A threonine on a strand of the target, a CheW-like domain-containing protein from Cyanophyceae, offers its backbone for hydrogen bonding beside a patch of leucines. A 76-residue helical minibinder covers this site, mainly with its first and third helices. Nothing here is measured: structures and outcomes alike are computed predictions.

Target sequence: MIQEYCRLRVSSLLRIAIPVDYVDEVLQLQSQDISPIPAVHPCLLGVTNQRGSLLWVLHLEKFFGIQPMPLAKPIMAIALRLAMPDGEIRRLACVVMGLEEIITLDPQKLFPVPDKLPPRSKSLLLGLAKIDGNTYGIVNINEIFRILNPDVGISEESAKLVGISTA

Starting binder: SKLRDYLLKVKQFLGKGKYSEKEVKESLDKLEKMFEKSGKNPELALQLYMLLFEIADISKENKKKIDRLMKKVESN

Every mutation is in the binder, and each mutant is compared with its parent, the best design so far.

Problem: Is the mutant with lysine in place of Glu43 and glutamate in place of Gln47 a predicted improvement over the starting binder?

Solution: Yes, and it becomes the parent. On helix 3, Glu47 still lies against target Leu13 and Ile66 and adds a hydrogen bond to target Ser11, while Lys43 largely lets go of target Ile66 and Gln67. The binder shifts, bringing its Leu46 against target Leu14. The new contacts may outweigh those lost.

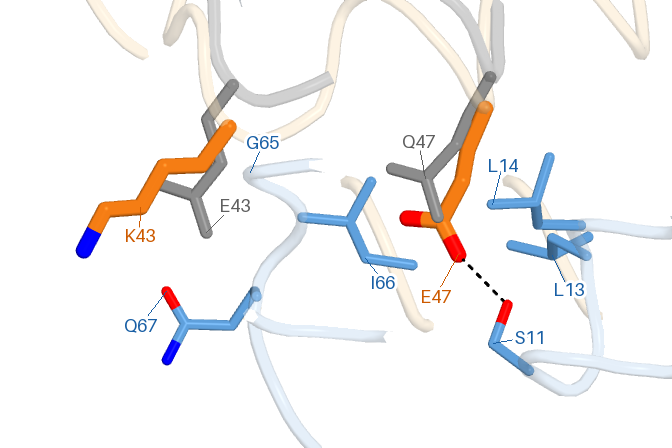
Positions 43 and 47, with old side chains gray and the new lysine and glutamate orange, near target Ser11, Leu13 and Gln67 in blue. Here and below, any dashes link polar atoms that lie close in one sampled model; the text follows the consensus of the predictions, so the two can differ.

Problem: Are asparagine in place of Leu51 and aspartate in place of Glu54 predicted to strengthen or weaken binding?

Solution: Neither; predicted binding stays about the same, and the parent stands. Asn51 reaches the backbone of target Leu13, where leucine had no lasting contact, and Asp54 adds a hydrogen bond to target Thr135. Binder Arg4 and Lys11 lose hydrogen bonds, perhaps cancelling the gain.

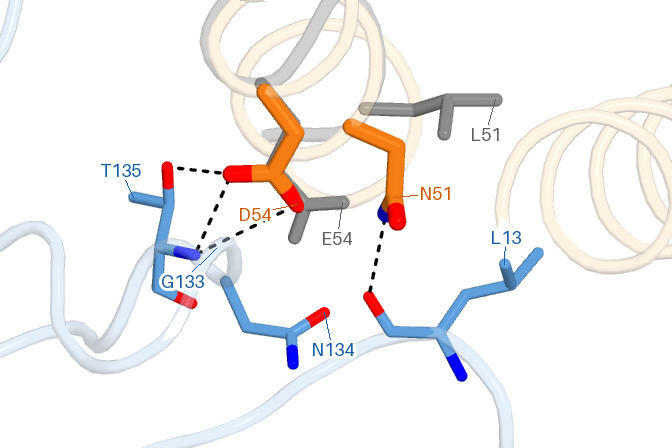
Asparagine at 51 and aspartate at 54, with target Leu13, Asn134 and Thr135.

Problem: With leucine in place of Ala45 and lysine in place of Glu54, is predicted binding tighter or looser?

Solution: Far looser in the prediction, which cannot place the binder reliably. In the parent, Ala45 touches target Pro118 and Glu54 hydrogen bonds to the backbone of target Thr135. Lysine cannot accept such a bond, a plausible cause, though leucine's bulk may contribute.

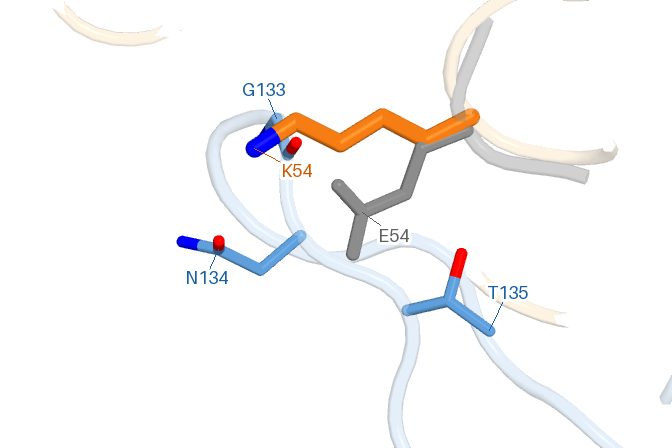
Lysine at 54, laid onto the parent's pose beside target Asn134 and Thr135.

Problem: Is the mutant with lysines in place of Phe53 and Glu54 expected to bind more tightly than the parent?

Solution: No, much less tightly, with no dependable modelled arrangement. The parent's Phe53 nestles among target Phe111, Leu128, Lys130 and Thr135. The mutations remove both that ring and the neighbouring hydrogen bond acceptor, and would bring positive charge near target Lys130.

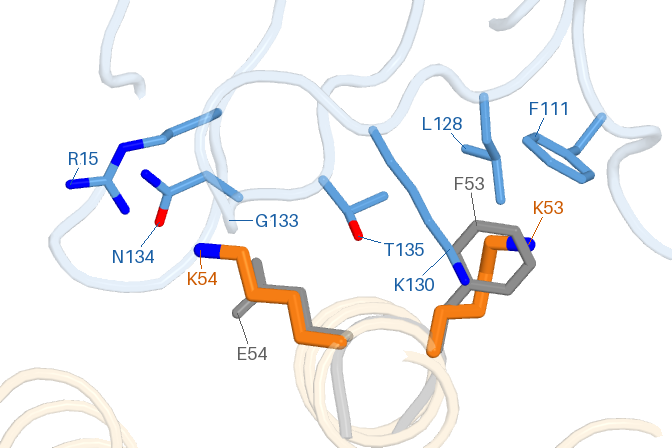
Lysines at 53 and 54, laid onto the parent's pose near target Phe111, Lys130 and Thr135.

Problem: Is computed binding increased, decreased or unchanged by asparagine in place of Leu7 and methionine in place of Leu46?

Solution: Essentially unchanged, so the parent stays. Leu7 on helix 1 touches target Leu13, and Leu46 touches target Leu14 and Phe64; the mutant sits differently, and neither replacement keeps a steady contact. The contacts do not explain why this costs so little.

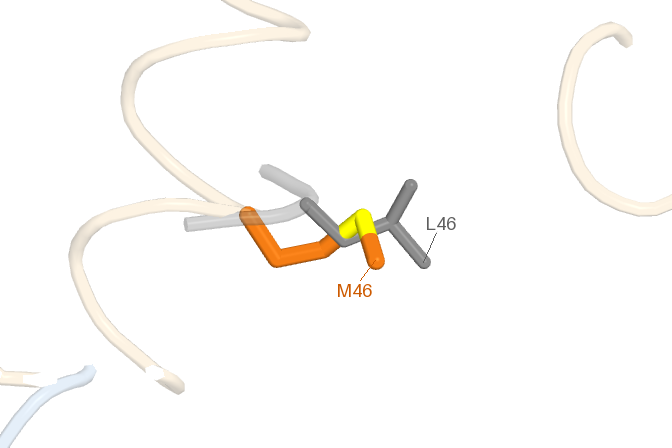
Methionine at 46, with the parent laid onto the mutant's pose.

Problem: Are glycine in place of Ala45 and arginine in place of Glu54 predicted to disrupt association?

Solution: Yes, severely, and no reliable complex emerges. Glycine removes the methyl group that meets target Pro118 and tends to loosen helices. Arginine, like lysine, cannot accept a hydrogen bond from the backbone of target Thr135. Either could be responsible.

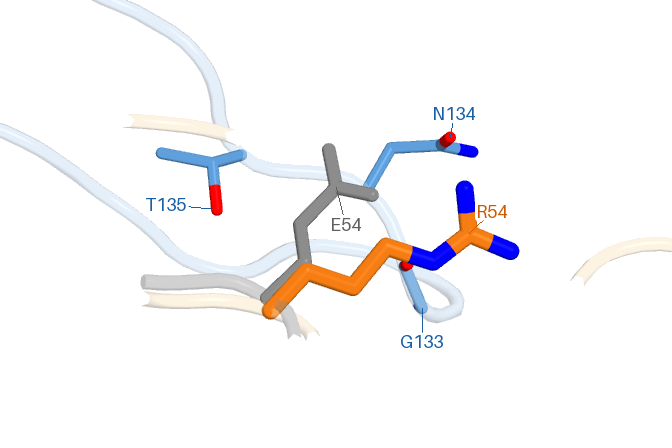
Arginine at 54, laid onto the parent's pose by target Gly133, Asn134 and Thr135.

Problem: Do valine in place of Leu8 and phenylalanine in place of Met50 improve on the parent's predicted binding?

Solution: Yes, and both are carried forward. Phe50 keeps methionine's contacts with target Leu14, Thr135 and Tyr136 and extends to target Leu125, Leu128 and Gly137. Val8 retains target Leu13 but leaves target Ser12. The ring probably fills this largely nonpolar hollow better, although its effect is not isolated.

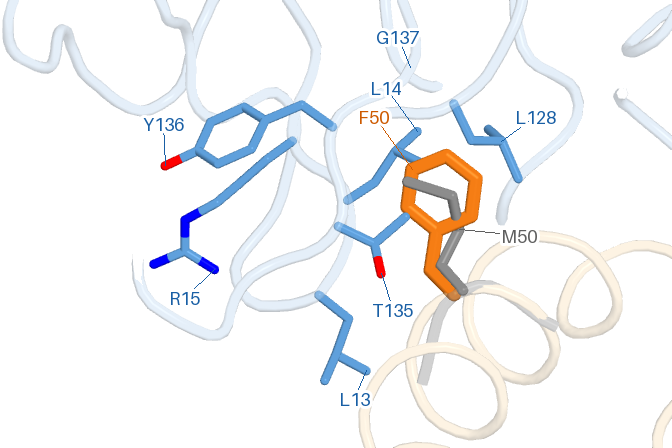
Phenylalanine at 50 among target Leu14, Leu128, Thr135 and Tyr136.

Problem: Are tyrosine in place of Glu47 and methionine in place of Phe50 expected to strengthen or weaken binding?

Solution: They are predicted to weaken it greatly. Tyr47 keeps the hydrogen bond to target Ser11 and adds one to target Glu61, but Met50 gives up the ring's extra reach, and binder Leu46 leaves target Leu14 and Phe64. New polar contact apparently cannot replace that nonpolar packing.

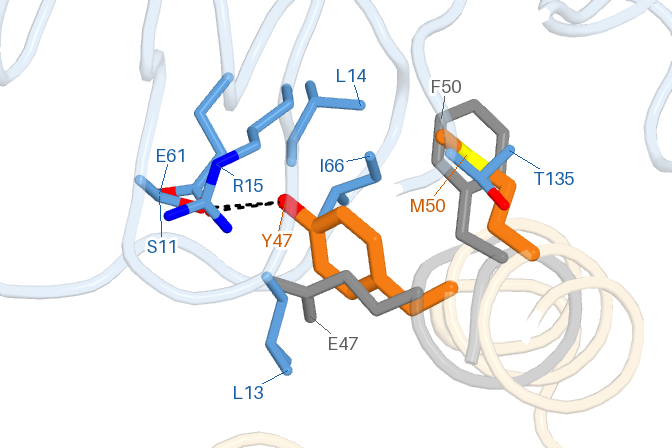
Tyrosine at 47 and methionine at 50, with target Ser11, Leu14, Glu61 and Thr135.

Problem: Is the mutant with alanine in place of Lys11 and arginine in place of Lys43 modelled as a tighter or a looser binder?

Solution: Looser, by prediction. Arg43 hydrogen bonds to target Gln67, which lysine only grazes. Ala11 escapes the like charge of target Arg15, but loses the hydrogen bond to target Asn134 and most contact with target Leu13, which may matter more.

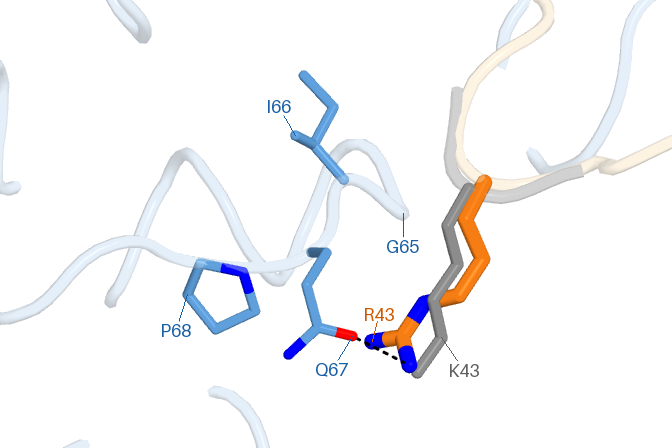
Arginine at 43 beside target Ile66 and Gln67.

Problem: With glutamate in place of Lys11 and proline in place of Phe53, is the binder predicted to hold the target more tightly?

Solution: No, far less tightly, and its computed placement is uncertain. Glutamate might seem to suit the nearby target Arg15. Proline, however, removes the ring lying against target Phe111 and Leu128, and probably distorts helix 3.

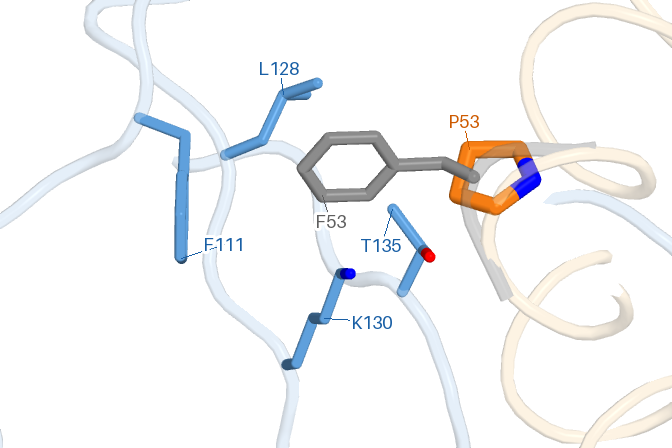
Proline at 53, laid onto the parent's pose near target Phe111, Leu128 and Lys130.

Problem: Do tyrosine in place of Lys43 and methionine in place of Ala45 leave predicted binding increased, decreased or unchanged?

Solution: About unchanged, and neither is kept. Tyr43 rests on target Gln67, which lysine only brushes, and Met45 meets target Pro118 just as alanine does. Binder Phe50 loses its backbone hydrogen bond to target Thr135. Extra bulk against these target loops seems to offer little.

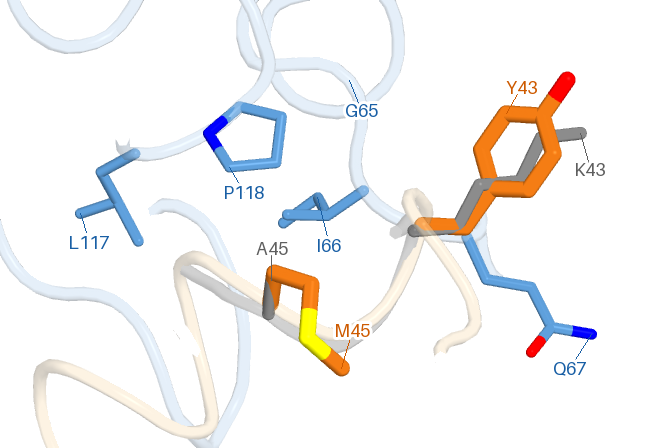
Tyrosine at 43 and methionine at 45, with target Gln67 and Pro118.

Problem: Do asparagine in place of Lys11 and threonine in place of Glu54 disrupt the modelled association?

Solution: No, it is about the same, and the parent remains. Both positions lose target Asn134, but Asn11 still touches target Leu13, and Thr54 hydrogen bonds to both backbone and side chain of target Thr135. This suggests that position 54 can do without a negative charge if it keeps the hydrogen bonding.

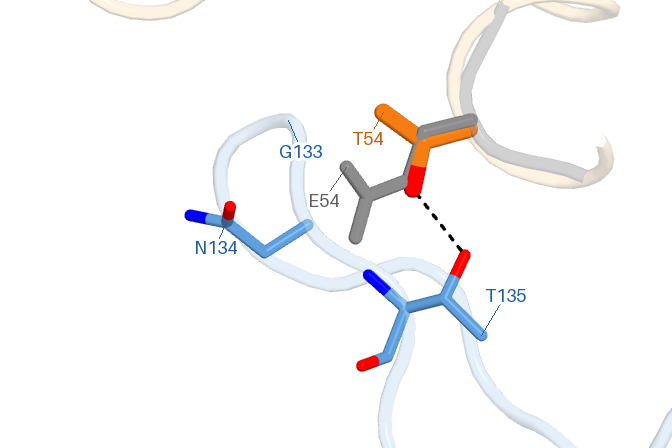
Threonine at 54 beside target Asn134 and Thr135.

Problem: Is the mutant with asparagine in place of Pro42 and tyrosine in place of Glu54 a predicted improvement?

Solution: No, it is a large step backward. Position 42 loses target Pro118, and the binder docks differently, with Tyr54 at target Ile37, Pro38 and Ala39 instead of Thr135. The ring may be too large for the original site, though losing proline could also matter.

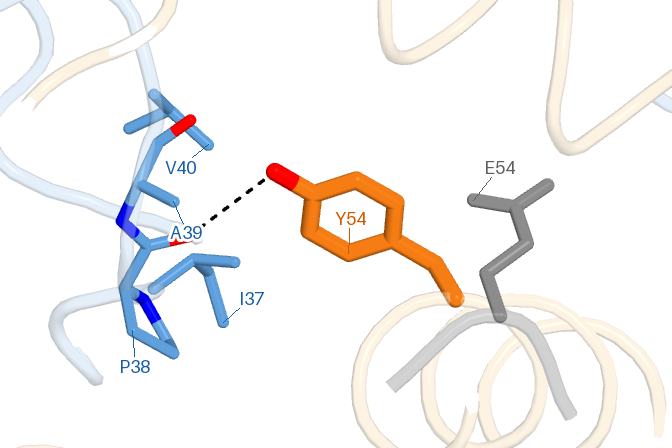
Tyrosine at 54 near target Ile37, Pro38 and Ala39, with the parent laid onto the mutant's pose.

Problem: Are lysines in place of Phe50 and Glu54 predicted to strengthen or weaken binding?

Solution: They are predicted to weaken it sharply. The binder relocates, with both lysines by target Pro38. Staying put would presumably bury a charge among the target leucines around position 50 and leave the backbone of target Thr135 without its acceptor.

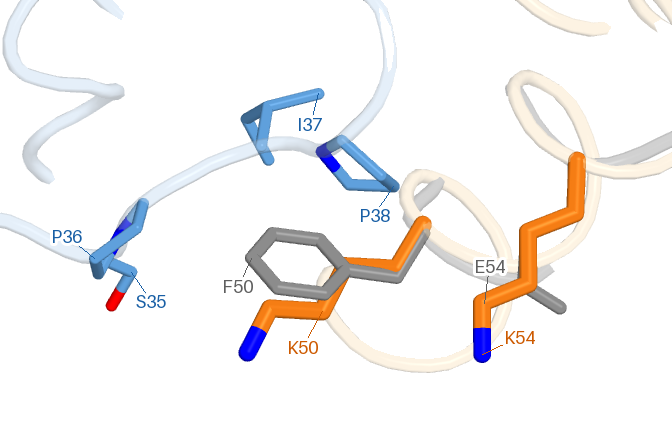
Lysines at 50 and 54 near target Ile37 and Pro38, with the parent laid onto the mutant's pose.

Problem: Is the mutant with methionine in place of Leu7 and aspartate in place of Glu54 computed to bind more tightly than the parent?

Solution: Yes, predicted binding is tighter, and this becomes the parent. Met7 covers target Leu13 as leucine does. The shorter Asp54 gives up packing against target Asn134 and Thr135, but hydrogen bonds to that threonine's hydroxyl as well as its backbone. Aspartate brings no net gain in the earlier pairing with Asn51, so the benefit may depend on the accompanying residues.

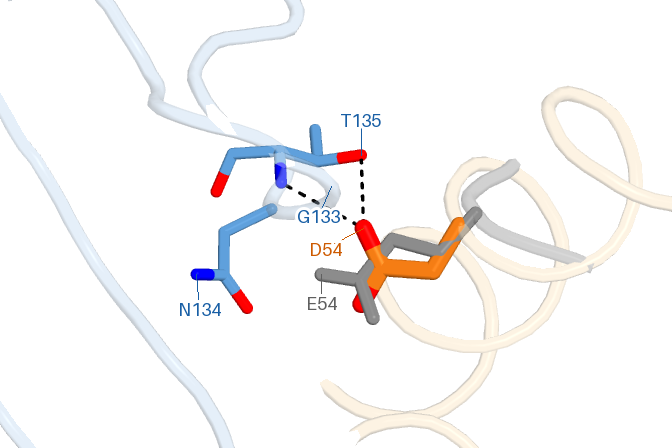
Aspartate at 54 with target Gly133, Asn134 and Thr135.

Problem: Do lysines in place of Phe50 and Asp54 make for tighter or looser predicted binding?

Solution: Looser. The modelled binder takes another position, where neither lysine holds on to the target. Losing the ring's packing among the target leucines and the hydrogen bonds to target Thr135 is the likely reason.

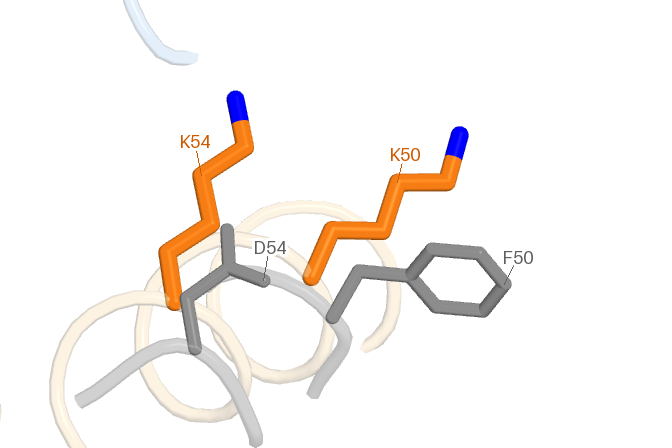
Lysines at 50 and 54, with the parent laid onto the mutant's pose.

Problem: With lysine in place of Phe53 and phenylalanine in place of Asp54, is predicted binding increased, decreased or unchanged?

Solution: Greatly decreased. Lys53 loses target Phe111, Leu128 and Lys130, while Phe54 only skims target Gly133 and Asn134 and has no side-chain acceptor for target Thr135. A ring one position along apparently cannot stand in for the one removed.

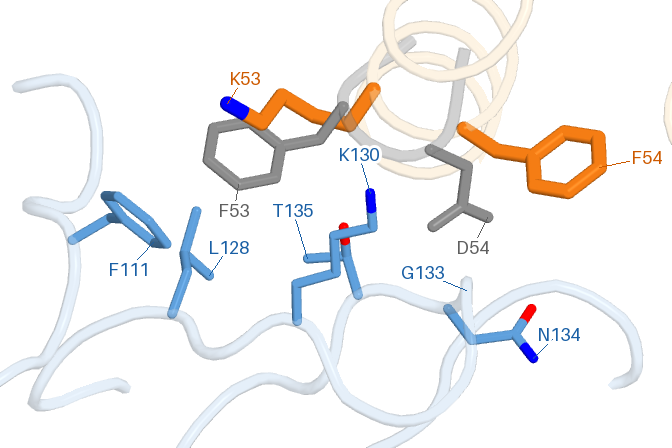
Lysine at 53 and phenylalanine at 54, with target Phe111, Lys130, Asn134 and Thr135.

The best design overall carries methionine in place of Leu7, valine in place of Leu8, lysine in place of Glu43, glutamate in place of Gln47, phenylalanine in place of Met50 and aspartate in place of Glu54. It is predicted to bind far better than the starting binder, with a confidently modelled interface.

Final binder: SKLRDYMVKVKQFLGKGKYSEKEVKESLDKLEKMFEKSGKNPKLALELYFLLFDIADISKENKKKIDRLMKKVESN

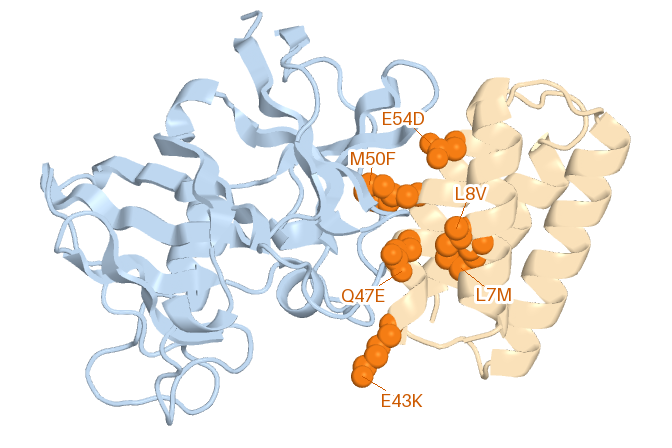
The final complex, with the target pale blue, the binder pale orange and the mutated side chains as orange spheres.

The predictions favor an interface carried by helix 3, though paired mutations make each position's role an inference. They favor aromatic rings at binder position 50, against target Leu14, Leu125 and Leu128, and at 53, against target Phe111 and Leu128. Position 54 does best with a modestly sized hydrogen bond acceptor for target Thr135: aspartate appears in the best design, and glutamate and threonine also serve. Around this core, binder Glu47 bonds to target Ser11, binder Asp57 pairs with target Lys130, and helix 1 covers target Leu13 through positions 4, 7, 8 and 11. Binder positions 43 and 45 appear more permissive. The predictions argue against positive charge or an aromatic ring at 54, lysine at 50 or 53, proline at 53, and trimming position 11 to alanine.